Mutating a helical minibinder against a ribonuclease P protein

The target was the protein component of ribonuclease P from Prochlorococcus marinus, part of the enzyme that trims the 5′ ends of precursor tRNAs.

Target sequence: MVLPKHMRLKGHRCFDFIYKEGSRFYSSSMVLRVTDANKKPQVKGKQSKTRHSIKCAISISNKVSKKSVTRNKLRRLFHHHLSLRLSNMACDNEIWAFISLKPSCMKNPDSTLLKECDKLLTKAGITK

Starting binder, 84 residues: NHHDDLLDALIDDFQRRLESIAKRIARQRLGRENARKIFDRLARKELREYERQARRLFDDDDRDEVYAQFYEAVFEFHDEFFLQ

A model of the two together, with the target as the first chain:
């Protein structure tokens, strides 16, 4: 399963901004990096009627598993979960979220990983 | 599948490049902050080159996944090499 198009982080510049400006939230199995996209300098001064949304991505390095089948299974699991949790949220600001799985995630069942993800999202103020 | 193999090969190549950069910086025995600044500068230069390659090799949707993995590799070396 892939994220809906409106939820996808697009282009290298969003990832670069998260690298420079993102807040980090840690658990035993993953790291969540979050930033408010509206922190960028305004390039245009026109009125915005933009519906603010959550955009996200997940990365699963080769250190988690050398098997692409395993990494793709985890990616699909998290894409499905994030879509269910976040796809219809409206926010005051556009939030960019980047999730990185640690190698230790392989020690935990899927349900535990998704619970860790939810706790990080709450800690970051994305969900209640 | 061949698409996943191409992505994995590009990511592996990028990771090797970052490792080479990190080792070179470590040999200079710089202080932690200076080493971090130099790594960030050199890693960003490599990111631009690998992002250019990704634009040639992948469609938009796949390309964003490749970008995510490039930045994860940078984060991983940044965290491991320089500690929190």

The site on the target combined helices, strands and loops. Helices supplied His12, Phe15, Asp16 and Tyr19, as well as Arg71 and Arg75. Strands contributed Arg33, Ser59, Phe98 and Ser100, and loops added Lys10, Gly11, Asn62 and Lys63. The binder met this surface mostly with its third helix, supported by the other two.

Every structure and every statement about binding here came from computational prediction, with nothing measured. Each design made a single mutation in the running best, which at first was the starting binder, and was compared against it.

Design 1. Phe75→His was predicted to bind worse. This phenylalanine, in the binder's third helix, had rested against the target's Tyr19, Arg33 and Phe98. Histidine stayed against Tyr19 and Arg33 and even hydrogen-bonded to the arginine, but it lost Phe98. The binder's Asp40 and Val74 also let go of target Tyr19, and its Asp79 lost a salt bridge to Arg33. A smaller, more polar ring probably filled this aromatic patch less well.

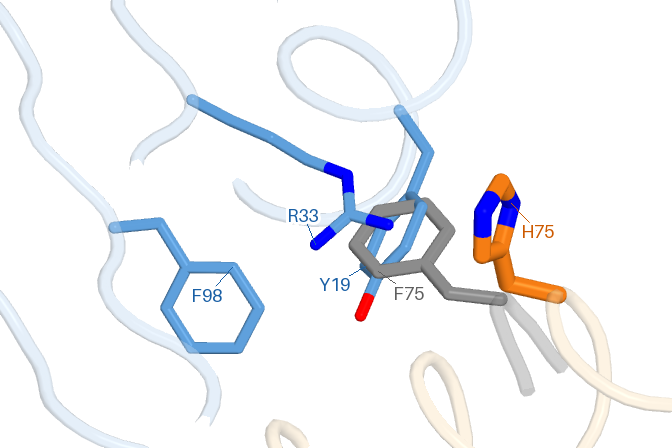
Phe75→His beside target Tyr19, Arg33 and Phe98, with the old side chain in gray, the new one in orange and the target's residues in blue. Throughout, dashed lines are the polar contacts of just the one model drawn; only those that persist from model to model count as bonds in the text.

Design 2. Asp79→Trp was expected to reduce affinity. Near the end of the third helix, the aspartate had formed salt bridges with the target's Arg24 and Arg33. The tryptophan variant could not be placed on the target with confidence, so its contacts were unknown. Giving up a negative charge beside these arginines was a plausible cause.

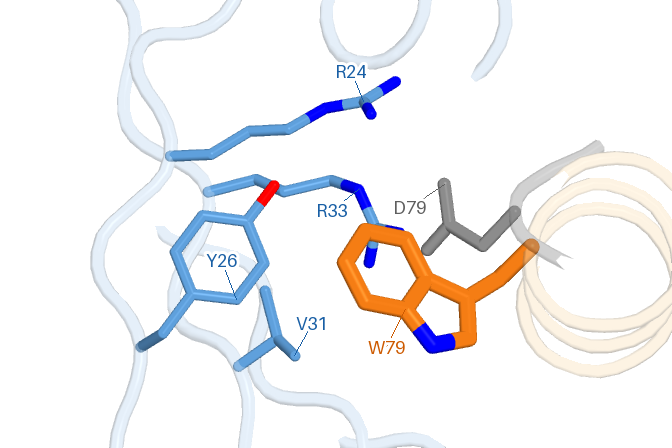
Asp79→Trp with target Arg24, Tyr26, Val31 and Arg33.

Design 3. Gln15→Asn was predicted to be harmless, though no improvement. The glutamine, in the binder's first helix, had only grazed target Asn62, and the shorter amide made no consistent contact. Elsewhere, binder Glu76 stopped packing against target Lys63. Neither change seemed to matter much, and the starting binder remained the running best.

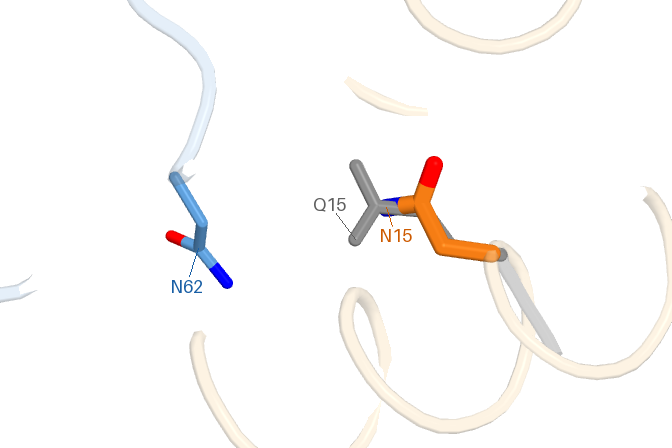
Gln15→Asn near target Asn62.

Design 4. Asp79→Arg came out as a predicted loss. It put a positive charge where the binder had paired with target Arg24 and Arg33, and no reliable binding pose emerged. Repulsion may have contributed, but neutral tryptophan had also fared worse. The simplest reading of both results was that this position benefited from a small acidic side chain.

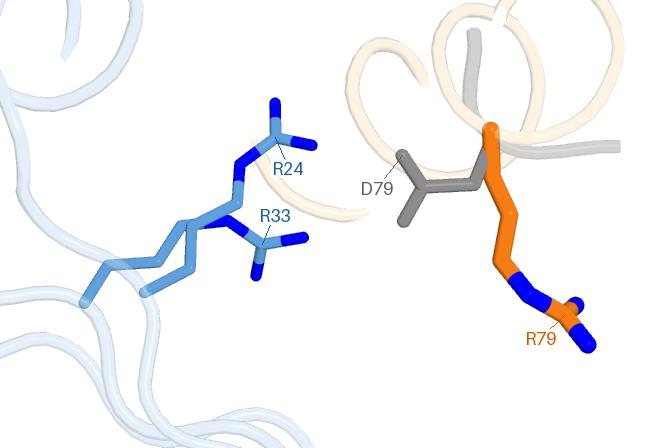
Asp79→Arg, overlaid on the earlier design's pose, with target Arg24 and Arg33.

Design 5. Gln15→Arg was predicted to be harmful. The original side chain had made only glancing contact with target Asn62, and the variant's position on the target was uncertain, so contacts could not explain the result. Since asparagine had been tolerated, the trouble may have been the extra length or the positive charge, brought close to an already basic target.

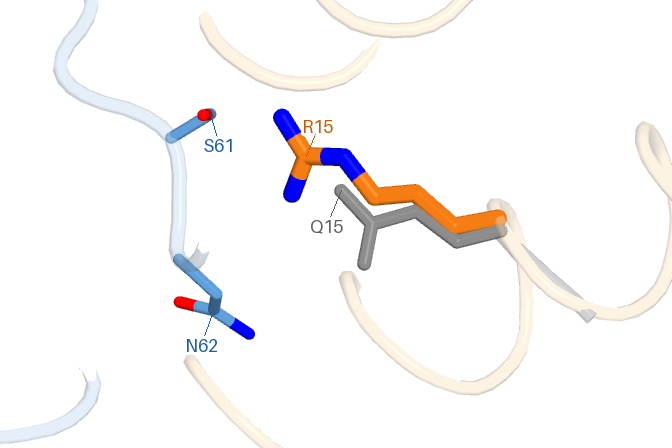
Gln15→Arg, overlaid on the earlier design's pose, with target Ser61 and Asn62.

Design 6. For Asp64→Gln, the predicted effect was negative. Early in the third helix, the aspartate had lain against target Lys10 and hydrogen-bonded to the backbone of Gly11. Glutamine is longer and uncharged, and either difference could have spoiled the fit to this loop. The modelled complex was too uncertain to show what had happened.

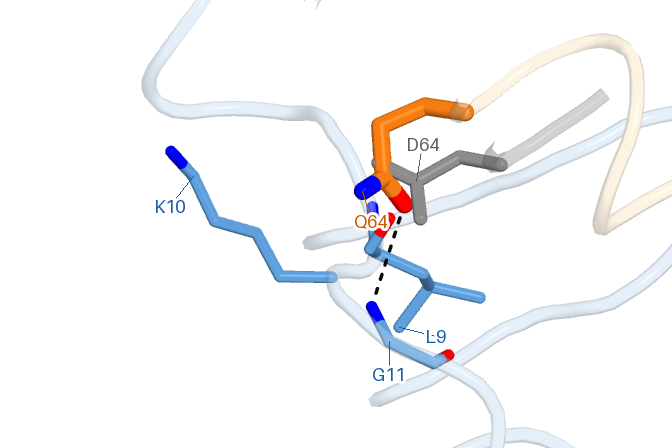
Asp64→Gln with target Leu9, Lys10 and Gly11.

Design 7. Tyr71→Met was expected to reduce affinity. From the middle of the binder's third helix, the tyrosine had spread across the target's Phe15, Asp16 and Tyr19. Methionine offered a flexible, nonpolar chain with neither a ring nor a hydroxyl, probably a poor match for a surface that was both aromatic and polar. Its model gave no dependable contacts.

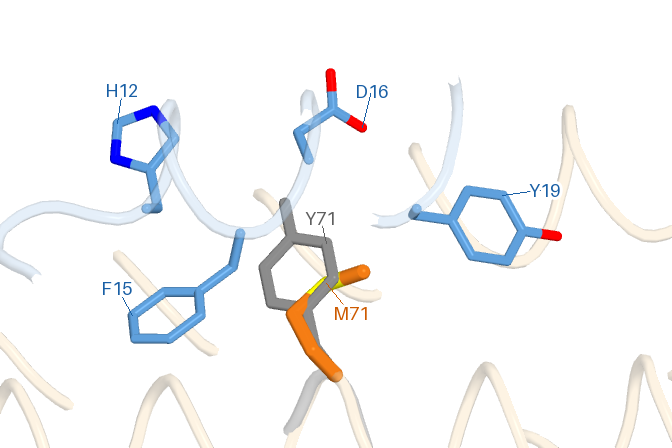
Tyr71→Met with target His12, Phe15, Asp16 and Tyr19.

Design 8. Tyr71→Arg was predicted to bind far worse. An arginine might in principle have paired with target Asp16, but the prediction found no convincing way to dock this variant. Like methionine, it lacked the shape and chemistry of tyrosine, and it may also have paid for placing a charge against target Phe15 and Tyr19.

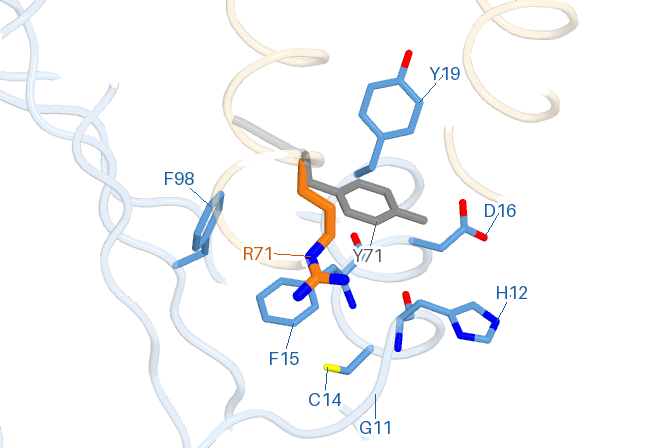
Tyr71→Arg, overlaid on the earlier design's pose, with target Gly11, His12, Cys14, Phe15, Asp16, Tyr19 and Phe98.

Design 9. Tyr67→Thr left predicted binding about the same. One helical turn before binder Tyr71, this ring had covered target Gly11, His12 and Phe15, whereas threonine reached only Phe15. Other binder residues adjusted: Glu51 gained a hydrogen bond to target His12, and Tyr71 picked up His12 while losing Tyr19. That rearrangement may have made up for the missing ring. The mutation was not kept.

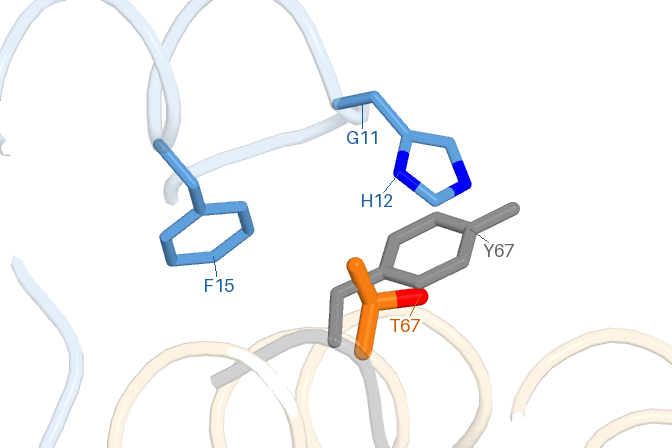
Tyr67→Thr with target Gly11, His12 and Phe15.

Design 10. Asp64→Gly was a predicted loss. The packing against target Lys10 and the hydrogen bond to Gly11 disappeared, leaving only faint contact with Leu9 and Phe15. Binder Tyr71 traded target Tyr19 for His12, and binder Glu76 no longer packed against Lys63. Glycine can destabilize a helix, but the glutamine result suggested that the aspartate's own hold on the loop mattered too.

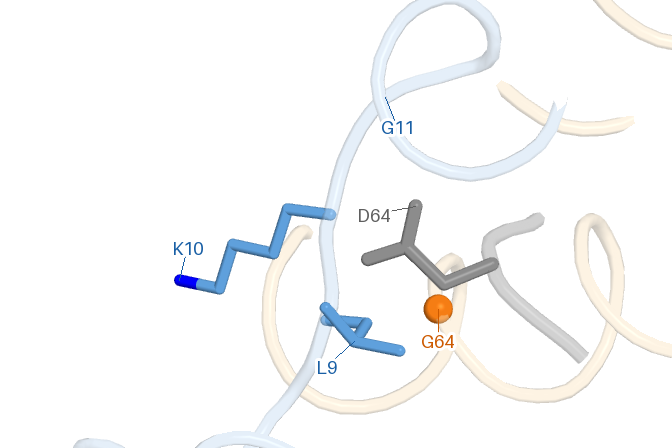
Asp64→Gly with target Leu9, Lys10 and Gly11.

Design 11. Glu65→Gln was predicted to be helpful, and it became the running best. This third-helix glutamate had both packed against target Arg75 and formed a salt bridge with it. Glutamine kept the packing without the bridge, while binder Glu72 and Glu76 lost packing against target Ser100 and Lys63, respectively. With only losses on view, the contacts did not explain the gain. Burying a neutral amide may simply have cost less than burying a charge.

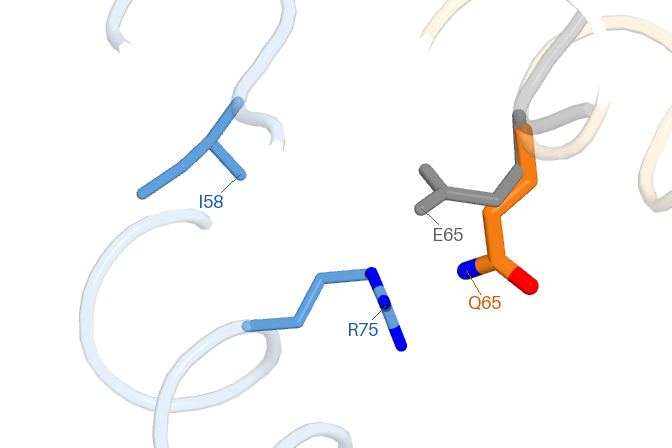
Glu65→Gln with target Ile58 and Arg75.

Design 12. Gln69→Asp was expected to enhance affinity greatly. The glutamine, also in the third helix, had merely brushed target Ser59, Ile60 and Arg75, whereas aspartate hydrogen-bonded to Ser59. Around it, binder Gln65 gained a hydrogen bond to the backbone of target Ile58, Glu72 regained its packing on Ser100, and binder Arg44 settled against Tyr19. Salt bridges from binder Asp61 to target Arg8 and from Asp79 to Arg24 were lost. The short carboxylate probably seated the helix better against the target's strands. This design, carrying both Gln65 and Asp69, became the running best.

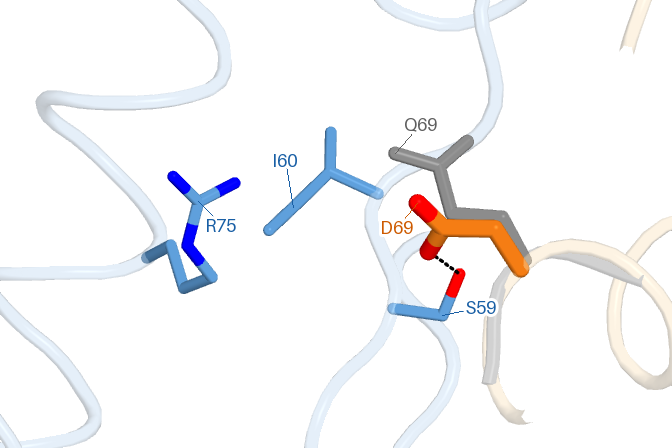
Gln69→Asp with target Ser59, Ile60 and Arg75.

Design 13. Asp64→Glu was predicted to bind worse. By now the aspartate also formed a salt bridge with target Lys10. Glutamate preserved the packing on Lys10 and the hydrogen bond to Gly11, but not that bridge. Binder Asp4 also lost touch with target Ser68, and binder Tyr71 lost a hydrogen bond it had acquired with Asp16. Together with glutamine and glycine, this suggested that charge alone was insufficient and that the loop called for aspartate's particular reach.

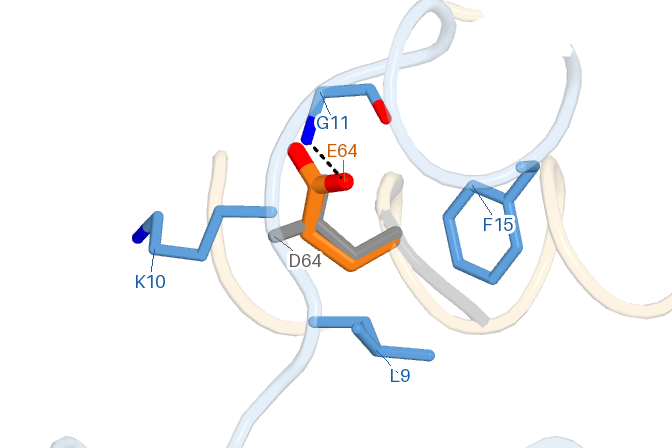
Asp64→Glu with target Leu9, Lys10, Gly11 and Phe15.

Design 14. Asp60→Glu was predicted to be neutral. At the start of the third helix, the aspartate had hardly reached target Lys10, and the longer glutamate formed a salt bridge with it. The new pair may have added little because it lay at the edge of the interface and binder Asp64 already engaged that lysine. The running best stayed as it was.

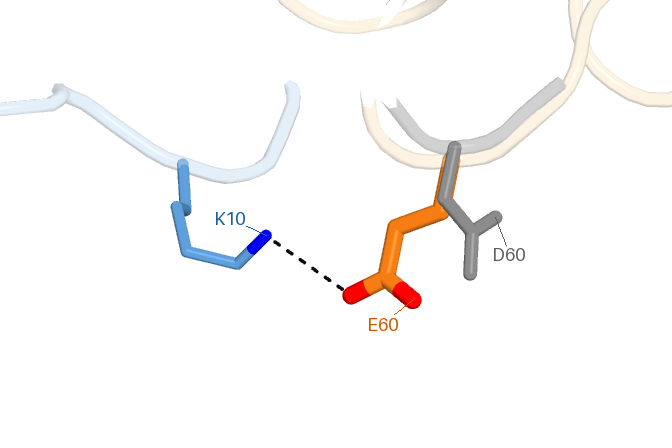
Asp60→Glu near target Lys10.

Design 15. Tyr71→Phe produced a large predicted loss. Removing just the hydroxyl eliminated the hydrogen bond to target Asp16, and the ring, though still on Phe15 and Asp16, now touched His12 instead of Tyr19. Binder Arg44 also left Tyr19, and Asp4 left Ser68. New salt bridges from binder Asp61 to target Arg8 and from Asp69 to Arg75 did not compensate. With methionine and arginine also scoring as losses, the position appeared to need ring and hydroxyl together.

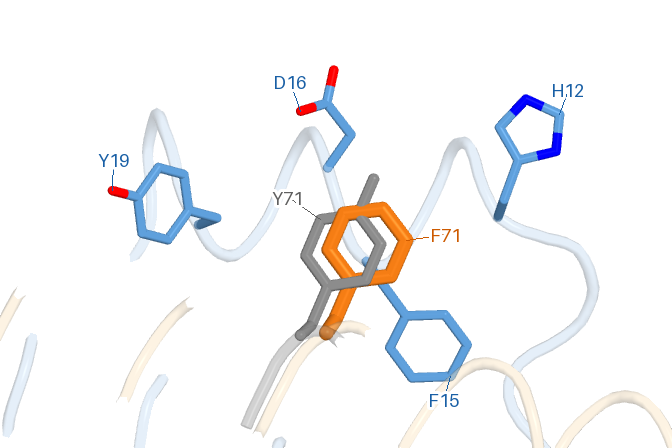
Tyr71→Phe with target His12, Phe15, Asp16 and Tyr19.

Design 16. His78→Ser was predicted to be harmless, with no gain to justify keeping it. Late in the third helix, the histidine had leaned on target Tyr19, which the small serine scarcely touched. The contact was probably dispensable because several other binder residues already surrounded that tyrosine.

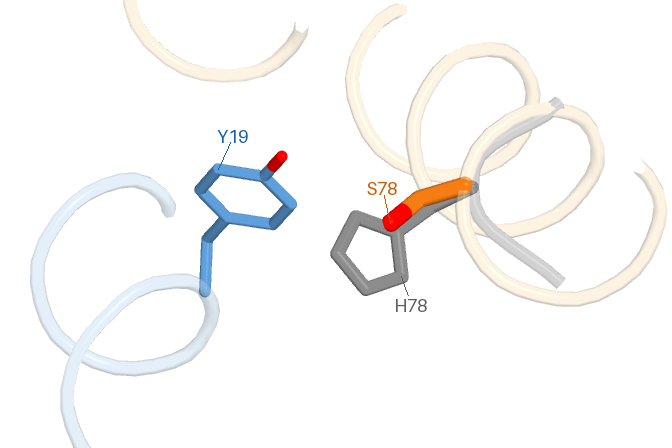
His78→Ser near target Tyr19.

Design 17. For Glu72→Ala, the predicted effect was negative. This third-helix glutamate had lain across target Ser59 and Ser100, hydrogen-bonding to the latter. Alanine only skimmed those serines and Phe98. Binder Glu76 regained packing on target Lys63 but lost its hydrogen bond to Ser61, while the links from binder Gln15 to Asn62 and from Glu80 to Lys63 also broke. The glutamate may therefore have anchored the helix on the strands and steadied its contacts with the neighboring loop.

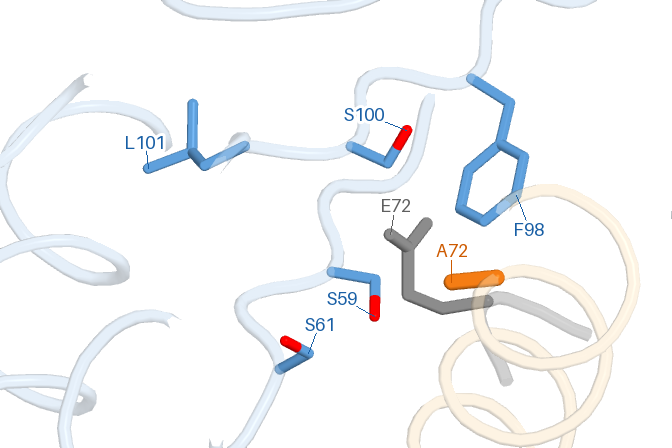
Glu72→Ala with target Ser59, Ser61, Phe98, Ser100 and Leu101.

The best design overall was design 12, which differed from the start by Glu65→Gln/Gln69→Asp. It was predicted to bind far better than the starting binder, and its interface was modelled with confidence.

Final binder: NHHDDLLDALIDDFQRRLESIAKRIARQRLGRENARKIFDRLARKELREYERQARRLFDDDDRDQVYADFYEAVFEFHDEFFLQ

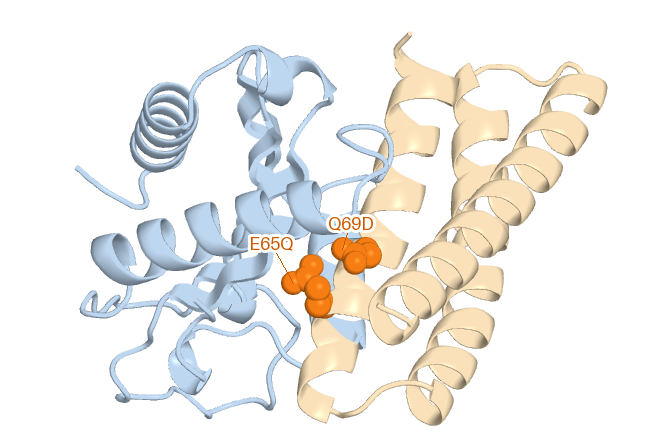
The whole final complex, with the target in pale blue, the binder in pale orange and the side chains that differ from the start as orange spheres.

What the predictions favored against this target was a helix with an aromatic center and well-placed polar groups around it. Binder position 71 did best as tyrosine, lying on target Phe15 and Tyr19 and hydrogen-bonding to Asp16. Position 75 preferred phenylalanine to histidine against target Tyr19, Arg33 and Phe98. Facing the strands, the favored binder residues were Asp69 for target Ser59, Glu72 for Ser100, and a neutral Gln65 beside Ile58 and Arg75. Aspartates suited both flanks, with binder Asp64 at the target's Lys10 and Gly11 loop and Asp79 at Arg33. Binder positions 60, 67 and 78 each tolerated the one replacement tried.

The predictions argued against replacing binder Tyr71, even with phenylalanine, changing the length or charge of Asp64, trimming Glu72 to alanine, or introducing arginine at 15 and bulky or basic residues at 79. Nor did they reward salt bridges for their own sake: adding one at position 60 changed little, and giving one up at 65 accompanied a predicted gain.